The target is a bacterial SH3 domain-containing protein.

Target sequence: MIFAVSLFAFGGSASAATFTPKAEPDVSILASGGTVGIYGANMRSCSKVSCSTITTFSSGKTITGTWVTGEYVQGHYTNSDKWLKVTYAGATGFVSVTTLSYYYGL

Starting nanobody: EVQLVESGGGLVQAGGSLGLSCSASGLAGPFPAMGWYRQAPGKQREFVARIWISGFAAYADTVKGRFTISRDNAKNTVYLQMNSLKPEDTAVYYCSSYDDNDNEYWGQGTLVTVSS

The two are predicted to dock like this:
């Protein structure tokens, strides 16, 4: 169920240099996301497989968001109750981690 | 370059109906979401409706039950059927679309005037 993949992202790199020693990067590290696997992924209206599909992502698409716990799913890459909450194309939706061939920040 | 072209605006009596359409062209297609906003004189632009490529649709509360959004994915065209029109629906209606990279595009707008 739990996959620990550490990916180091230096987003917002310019801003963190000046002062705050805090894991600034934690302010600037919203390093959560993954890559959609070869079967594609549904972005759903809630974190259950029964929820409506808002849109779909094709294989290889990279997506970012925040991890939430939802319905447990047995998938092609992993089995998990983790879902990525994504804002995309004017909606907020949920993608099961089990559709991602790669993911980080979990 | 993505271009959005609205059509169908005009003058209509209160209680009447009007259909808008918007065609998208450019390199980026299919468009994951297409939708409509409106702006009345002196007001901020407000959301009206959006439809995703899946057919999932969302509406502002002020238009639910009166307006229906639909799309033709093969033509990259979104439609807004407006029924039971009210004077407060008078506005410039703007087509909006997203591409695969979450970039948002806007049309030039089409004026809808609802007279009492």
């Amino acid at each position: 169920m739990i996959f620990a993949v550490s990916l180091f992202a230096f987003g917002g790199s310019a801003s963190a240099a000046t002062f705050t020693p805090k894991a600034e990067p934690d302010v600037s590290i919203l390093a959560s996301g993954g890559t959609v696997g070869i079967y594609g992924a549904n972005m759903r209206s809630c974190s259950k497989v029964s929820c409506s599909t808002i849109t779909t992502f094709s294989s290889g698409k990279t997506i970012t968001g925040t991890w939430v716990t939802g319905e447990y799913v047995q998938g092609h890459y992993t089995n998990s109750d983790k879902w990525l909450k994504v804002t995309y194309a004017g909606a907020t939706g949920f993608v099961s981690v089990t559709t991602l061939s790669y993911y980080y920040g979990l | 370059e993505v271009q959005l072209v609205e059509s169908g605006g005009g003058l209509v009596q209160a209680g009447g109906s009007l259909g808008l359409s918007c065609s998208a062209s450019g390199l980026a297609g299919p468009f994951p979401a297409m939708g409509w906003y409106r702006q009345a004189p002196g007001k901020q632009r407000e959301f009206v409706a959006r439809i995703w490529i899946s057919g999932f649709a969302a509406y502002a509360d002020t238009v639910k039950g009166r307006f229906t959004i639909s799309r033709d994915n093969a033509k990259n065209t979104v439609y807004l059927q407006m029924n039971s029109l009210k004077p407060e629906d008078t506005a410039v209606y703007y087509c909006s679309s997203y591409d695969d990279n979450d970039n948002e595009y806007w049309g030039q707008g089409t004026l809808v005037t609802v007279s009492s």

Every structure and binding outcome here is a computed prediction, and none has been measured.

## Round 1: P32H, W52L, I53H

We begin with three replacements in the binder. P32, in CDR1, rests on target Y88. In CDR2, W52 covers target I54 and A91 and hydrogen-bonds to the A89 backbone, while I53 grazes target T55.

The calculation strongly disfavors the variant. It finds no reliable placement, so we cannot single out a cause.

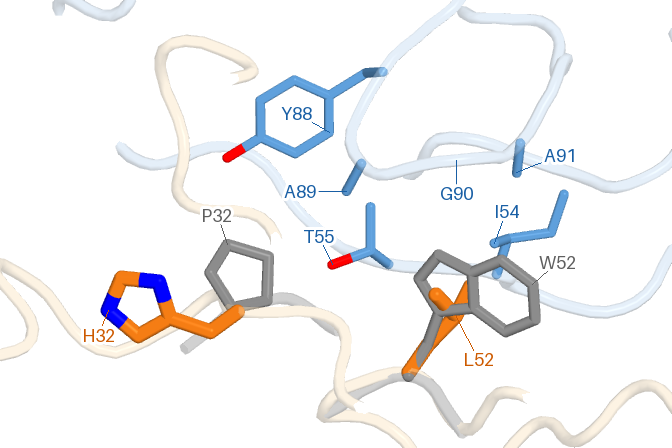
W52L and P32H, overlaid on the parent's pose near target I54, Y88 and A91, with old side chains gray, new ones orange and target residues blue. Here and below, any dashes link polar atoms that lie close in one sampled model; the text goes by what most predictions agree on, which may be fewer bonds.

## Round 2: S54Y, D102W

Binder S54 hydrogen-bonds to the backbone of target T53 and I54. D102, in CDR3, touches target Y88 and bonds to the A89 backbone.

This pair is much less likely to bind, by the model. The pose becomes uncertain, perhaps because large rings crowd these close approaches to the backbone.

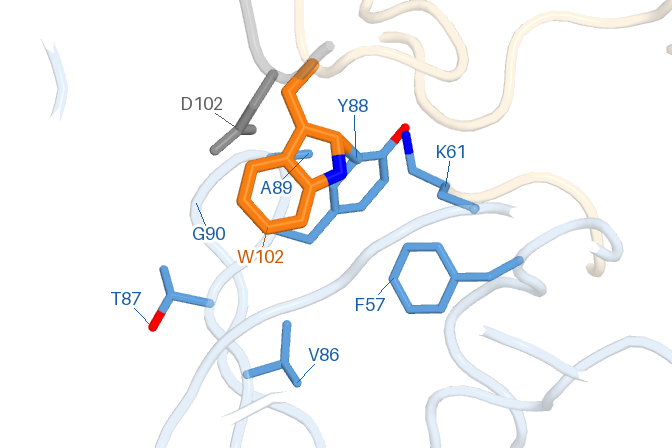
D102W beside target K61, Y88 and A89.

## Round 3: P32A

Still on the starting design, we replace only the proline lying against target Y88.

The result is superior by the score and becomes the parent. Alanine keeps that contact as the pose shifts, though binder A33 leaves target A89. Removing proline's constraint may let CDR1 settle more comfortably.

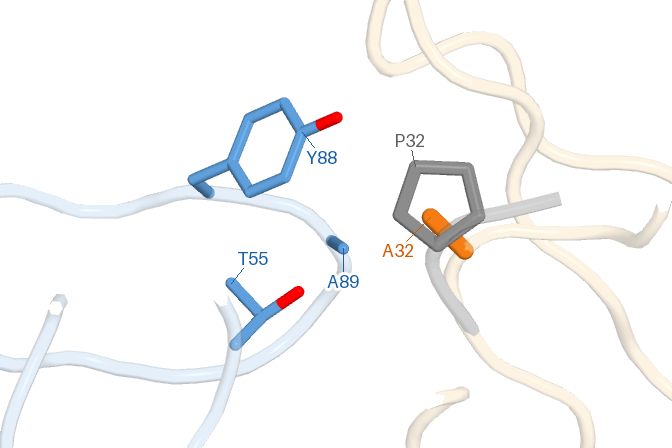
P32A near target Y88 and A89.

## Round 4: R50G, S54T, D100S

In CDR2, R50 and S54 bond to the target backbone at G90 and I54, respectively. Binder D100 uses its own backbone to bond to target K61 and Y88.

We expect a weaker binder. In a shifted pose, T54 adds contacts and S100 preserves its bonds, but G50 makes no lasting contact. Losing arginine's bond may contribute.

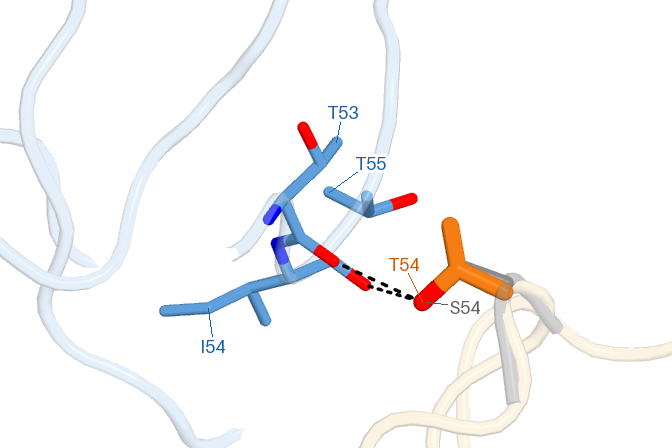
S54T alongside target T53, I54 and T55.

## Round 5: W52F, F56Y

Both CDR2 rings touch target I54. W52 also reaches target A91 and the A89 backbone, and F56 reaches target S52.

The calculation has no real preference, so the parent stays. The pose shifts, with F52 trading the hydrogen bond for packing against target A89 and Y56 keeping the same partners. That bond appears dispensable in this pairing.

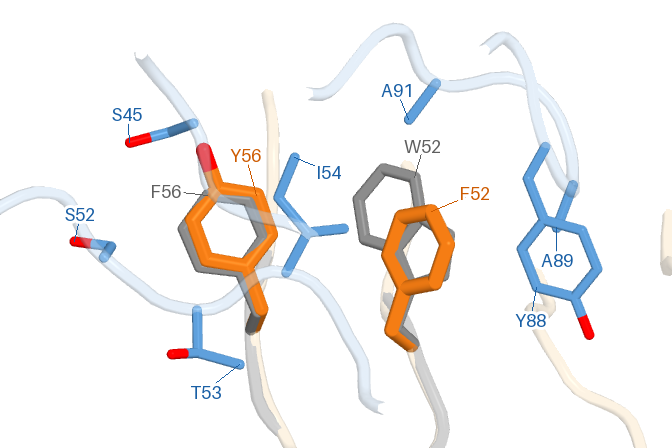
W52F and F56Y near target S52, I54 and A89, with the old binder overlaid on the new pose.

## Round 6: D99L

This CDR3 aspartate only brushes target Y88.

Leucine is predicted to impair binding severely. It finds no steady partner, and the pose moves. Binder N101 now engages target Y88 and A89, while binder D100 loses its backbone bonds and D102 leaves target Y88. So D99 may matter by shaping the loop.

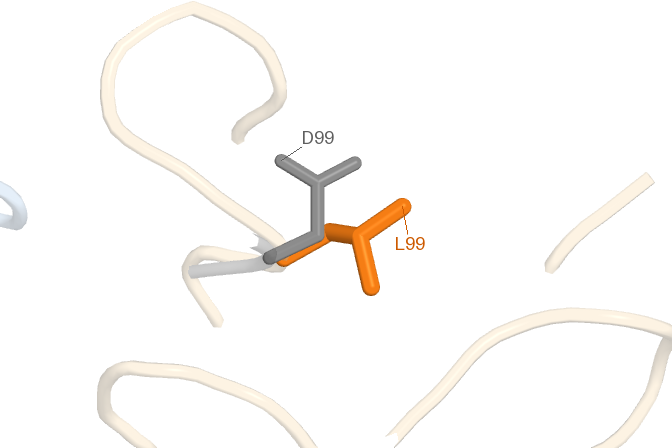
D99L, with no target residue near enough to draw.

## Round 7: F56E, Y98H, D102L

Binder F56 lies against target S52 and I54. In CDR3, Y98 covers target A89 and G90, and D102 engages target Y88 and the A89 backbone.

By the score, this combination is far inferior, and its placement is unresolved. It plausibly sacrifices both aromatic packing and a hydrogen bond.

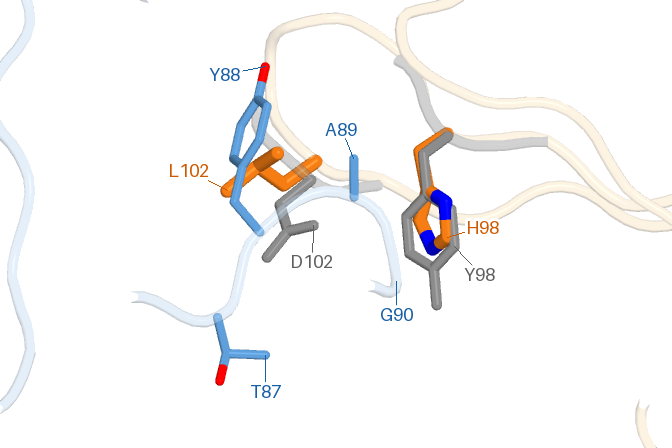
D102L and Y98H, overlaid on the parent's pose by target Y88, A89 and G90.

## Round 8: W52M, S54N, F56Y

These CDR2 residues surround target I54: the rings touch it, and S54 bonds to its backbone.

The calculation favors the trio, and we carry it forward. The pose shifts, and M52 meets target I54, T55 and A91 without the A89 bond. N54 bonds to the backbone of target T53 and I54, Y56 retains its partners, and binder D100 loses its bond to target Y88. Flexible methionine may fit this surface well, but this round cannot apportion credit.

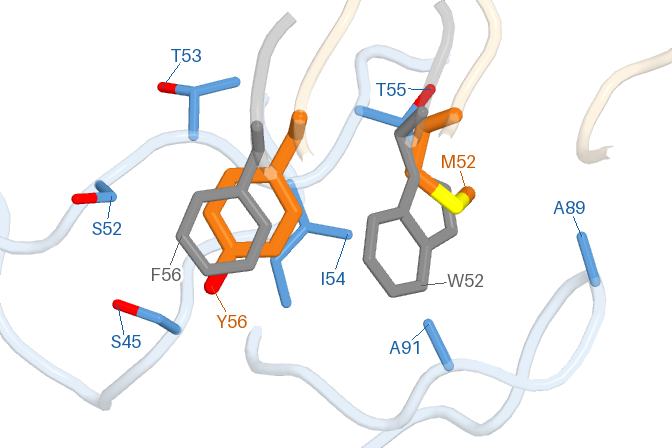
W52M and F56Y around target S52, I54, T55 and A91.

## Round 9: Y56F

Now we take the hydroxyl off binder Y56, which touches target S52 and I54.

This reversal is expected to give a weaker binder, so tyrosine earns its place in the parent. Phenylalanine touches the same residues, and the contacts leave the difference unexplained.

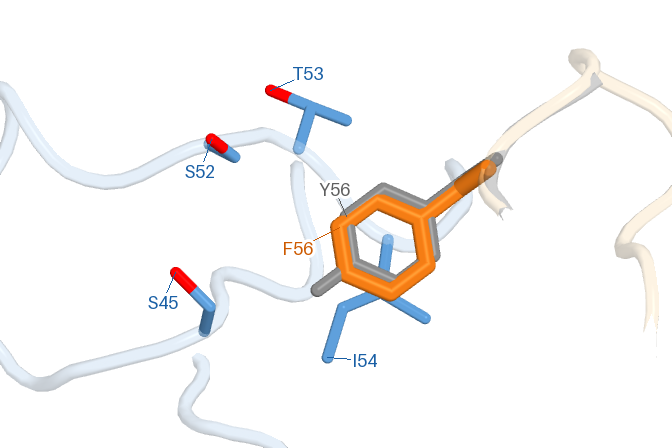
Y56F next to target S52 and I54.

## Round 10: Y56H, D100K, D102Y

Binder Y56 sits against target S52 and I54, D100 bonds to target K61, and D102 meets target Y88 and A89.

Binding becomes far less likely, by the model, and no dependable pose emerges. Lysine near target K61 could be repelled, though the other replacements may be just as costly.

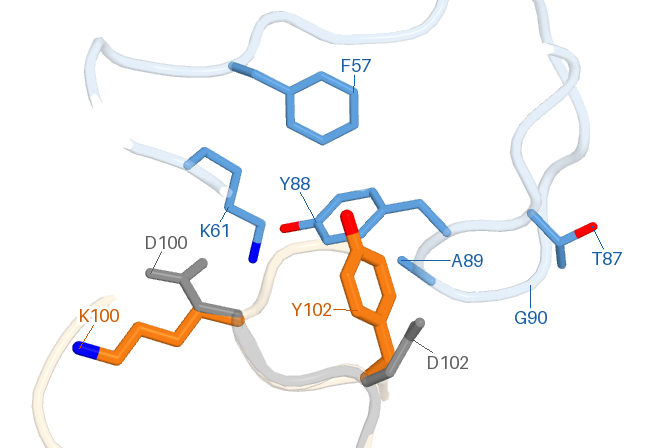
D102Y and D100K, overlaid on the parent's pose near target K61, Y88 and A89.

## Round 11: Y56K

Here only the ring against target S52 and I54 changes.

Lysine is heavily disfavored by the calculation, which cannot place the binder with confidence. A flexible, charged chain is probably a poor substitute for a flat ring beside isoleucine.

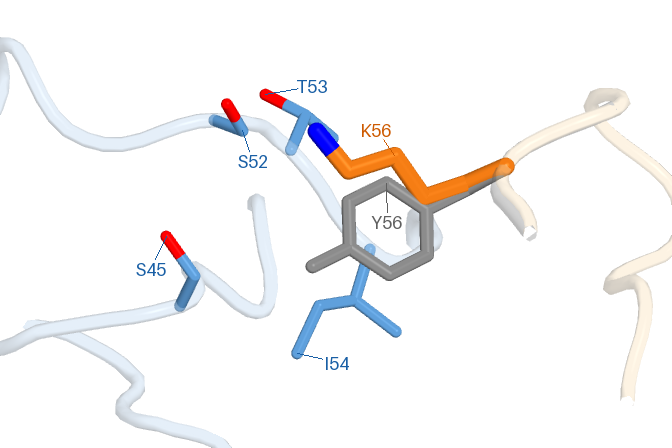
Y56K, overlaid on the parent's pose beside target S52 and I54.

## Round 12: A33Y, M52L, I53H

In this parent, binder A33 again touches target A89. M52 spans target I54, T55 and A91, and I53 skims target T55.

The prediction is a much weaker binder with no settled pose. Tyrosine may be too bulky, although L52 and H53 also appeared together in round 1 and could be responsible.

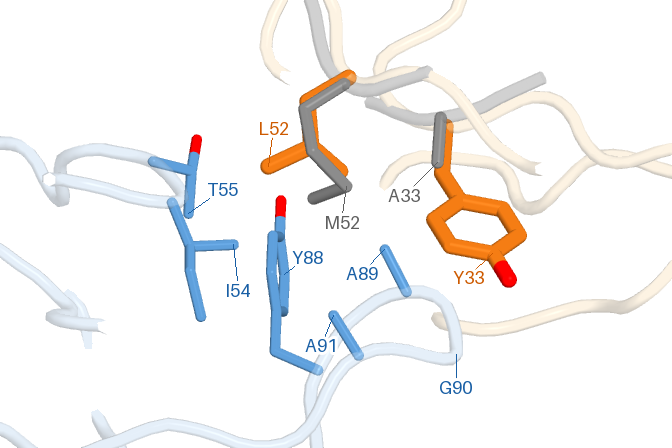
M52L and A33Y, overlaid on the parent's pose near target I54, A89 and A91.

## Round 13: R50V, Y98K

Binder R50 lies along target G90 and A91, bonding to the G90 backbone. Y98 covers target A89 and G90.

The variant is about level by the score, and we keep the parent. V50 touches target A89, and K98 touches target Y88 and A89. Binder F47 reaches target G90, and D102 swaps its A89 bond for a salt bridge with target K61. Meanwhile A32 leaves target Y88 and M52 leaves target A91. Gains and losses may cancel.

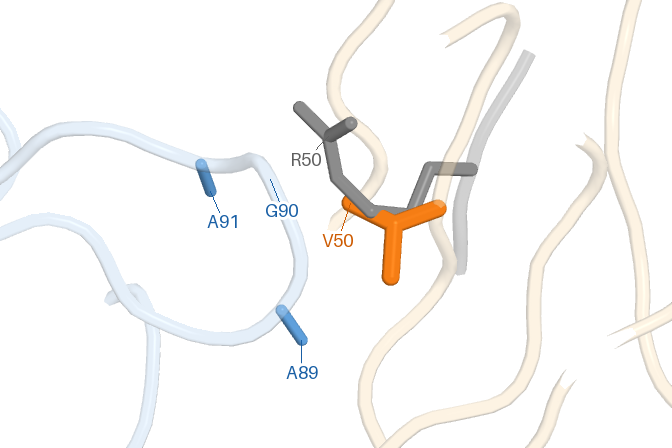
R50V facing target A89, G90 and A91.

## Round 14: A58S, E104Q

Neither A58 in CDR2 nor E104 in CDR3 holds a steady contact with the target.

Together, the replacements are predicted to improve binding, and both enter the parent. The new residues make no lasting contact either, so the interface offers no explanation. An indirect effect of loop shape or charge is possible.

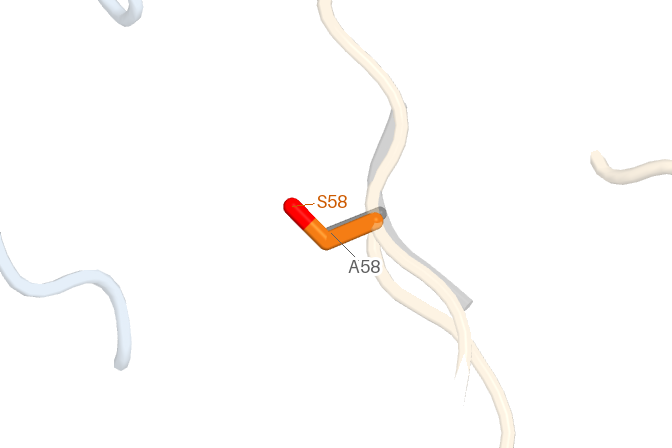
A58S, with no target residue within drawing range.

## Round 15: M52V

We return to the CDR2 methionine spanning target I54, T55 and A91.

Valine alone makes the design far inferior by the score. The pose is no longer reliable, suggesting that a short, branched side chain cannot bridge this patch.

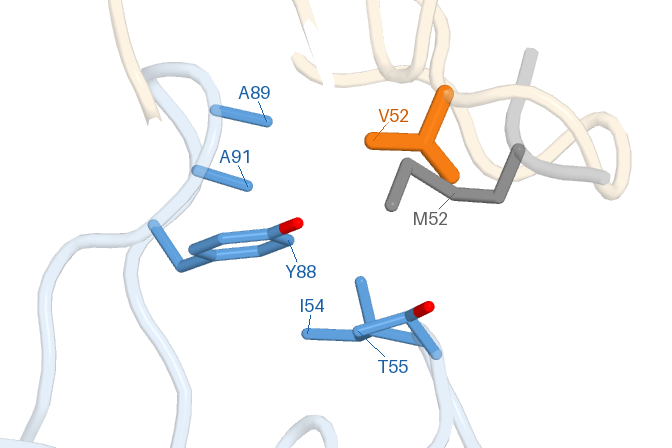
M52V opposite target I54, T55 and A91.

## Round 16: R50H, M52F, Y98S

Binder R50 and Y98 together cover target A89 through A91, while M52 reaches across to target I54 and T55.

The model makes this variant much less likely to bind and leaves its position uncertain. Phenylalanine was tolerated in round 5, in a different setting, so the other replacements or the combination may be at fault.

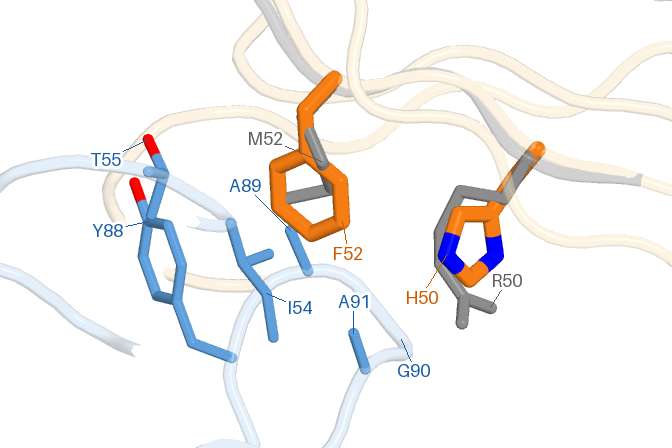
M52F and R50H near target I54, G90 and A91.

## Round 17: R50V, M52T

Both CDR2 residues touch target A91, with R50 also holding target G90 and M52 target I54 and T55.

A large loss of binding is predicted, without a trustworthy pose. V50 was tolerated alongside K98, so suspicion falls on threonine, which is shaped like the valine of round 15.

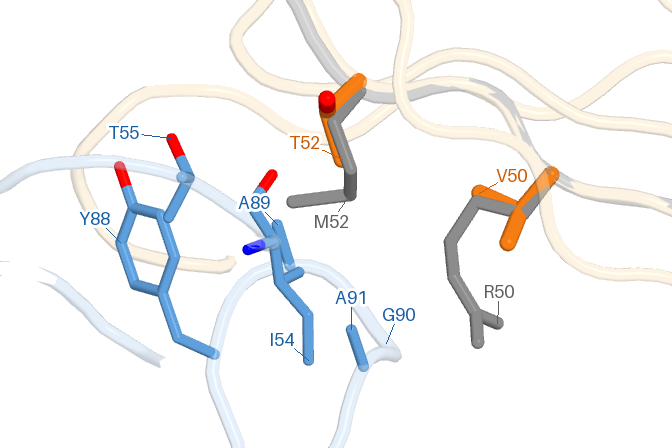
M52T and R50V, overlaid on the parent's pose by target I54, G90 and A91.

## Round 18: A33W, N54M, Y56N

Binder A33 touches target A89, N54 bonds to the backbone of target T53 and I54, and Y56 covers target S52 and I54.

This set is sharply disfavored by the calculation, and no clear placement survives. Crowding, lost side-chain hydrogen bonding and the missing ring could each contribute.

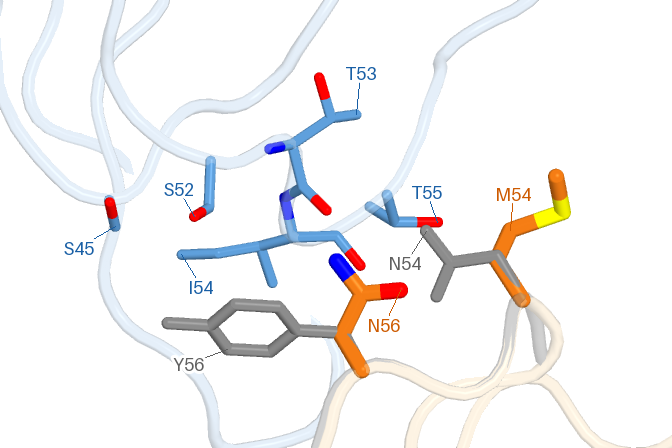
N54M and Y56N, overlaid on the parent's pose along target S52, T53 and I54.

## Round 19: D100G

This CDR3 aspartate bonds to target K61 through its backbone.

Glycine is expected to make a weaker binder. It only grazes target K61 and Y88, perhaps because the added flexibility lets the backbone drift out of bonding position.

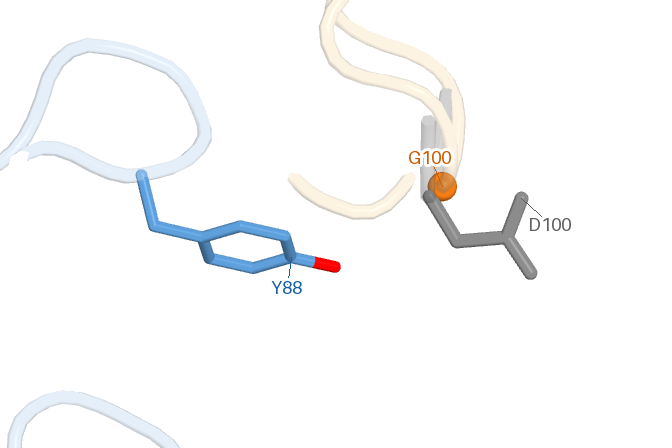
D100G near target Y88.

## What the predictions favor

Our best design comes from round 14 and carries P32A, W52M, S54N, F56Y, A58S and E104Q. It is far superior to the start by the score, and its interface is confidently predicted.

Final sequence: EVQLVESGGGLVQAGGSLGLSCSASGLAGPFAAMGWYRQAPGKQREFVARIMINGYASYADTVKGRFTISRDNAKNTVYLQMNSLKPEDTAVYYCSSYDDNDNQYWGQGTLVTVSS

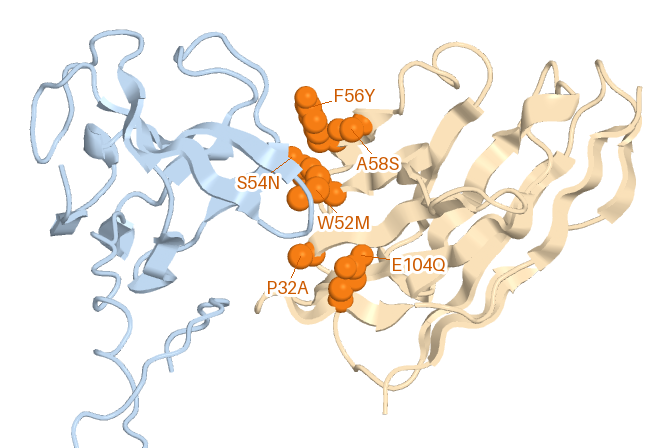
The final complex, with the target pale blue, the binder pale orange and side chains that differ from the start as orange spheres.

So what does this target want? Along target S52 to T55, the predictions favor a long or aromatic hydrophobic residue at binder position 52, a compact hydrogen-bonding residue at 54, and tyrosine at 56. Around target Y88 to A91 and K61, they favor alanines at binder positions 32 and 33 and retaining the aspartates at 99, 100 and 102. Binder R50 and Y98 complete that patch, although valine and lysine together do about as well. Away from the contacts, binder S58 and Q104 are favored as a pair.

The clearest things to avoid in the binder, each modelled alone, are valine at 52, lysine at 56, leucine at 99 and, less severely, glycine at 100. Bulky residues at 33, 54 and 102 also look unfavorable, though we have seen them only in combinations.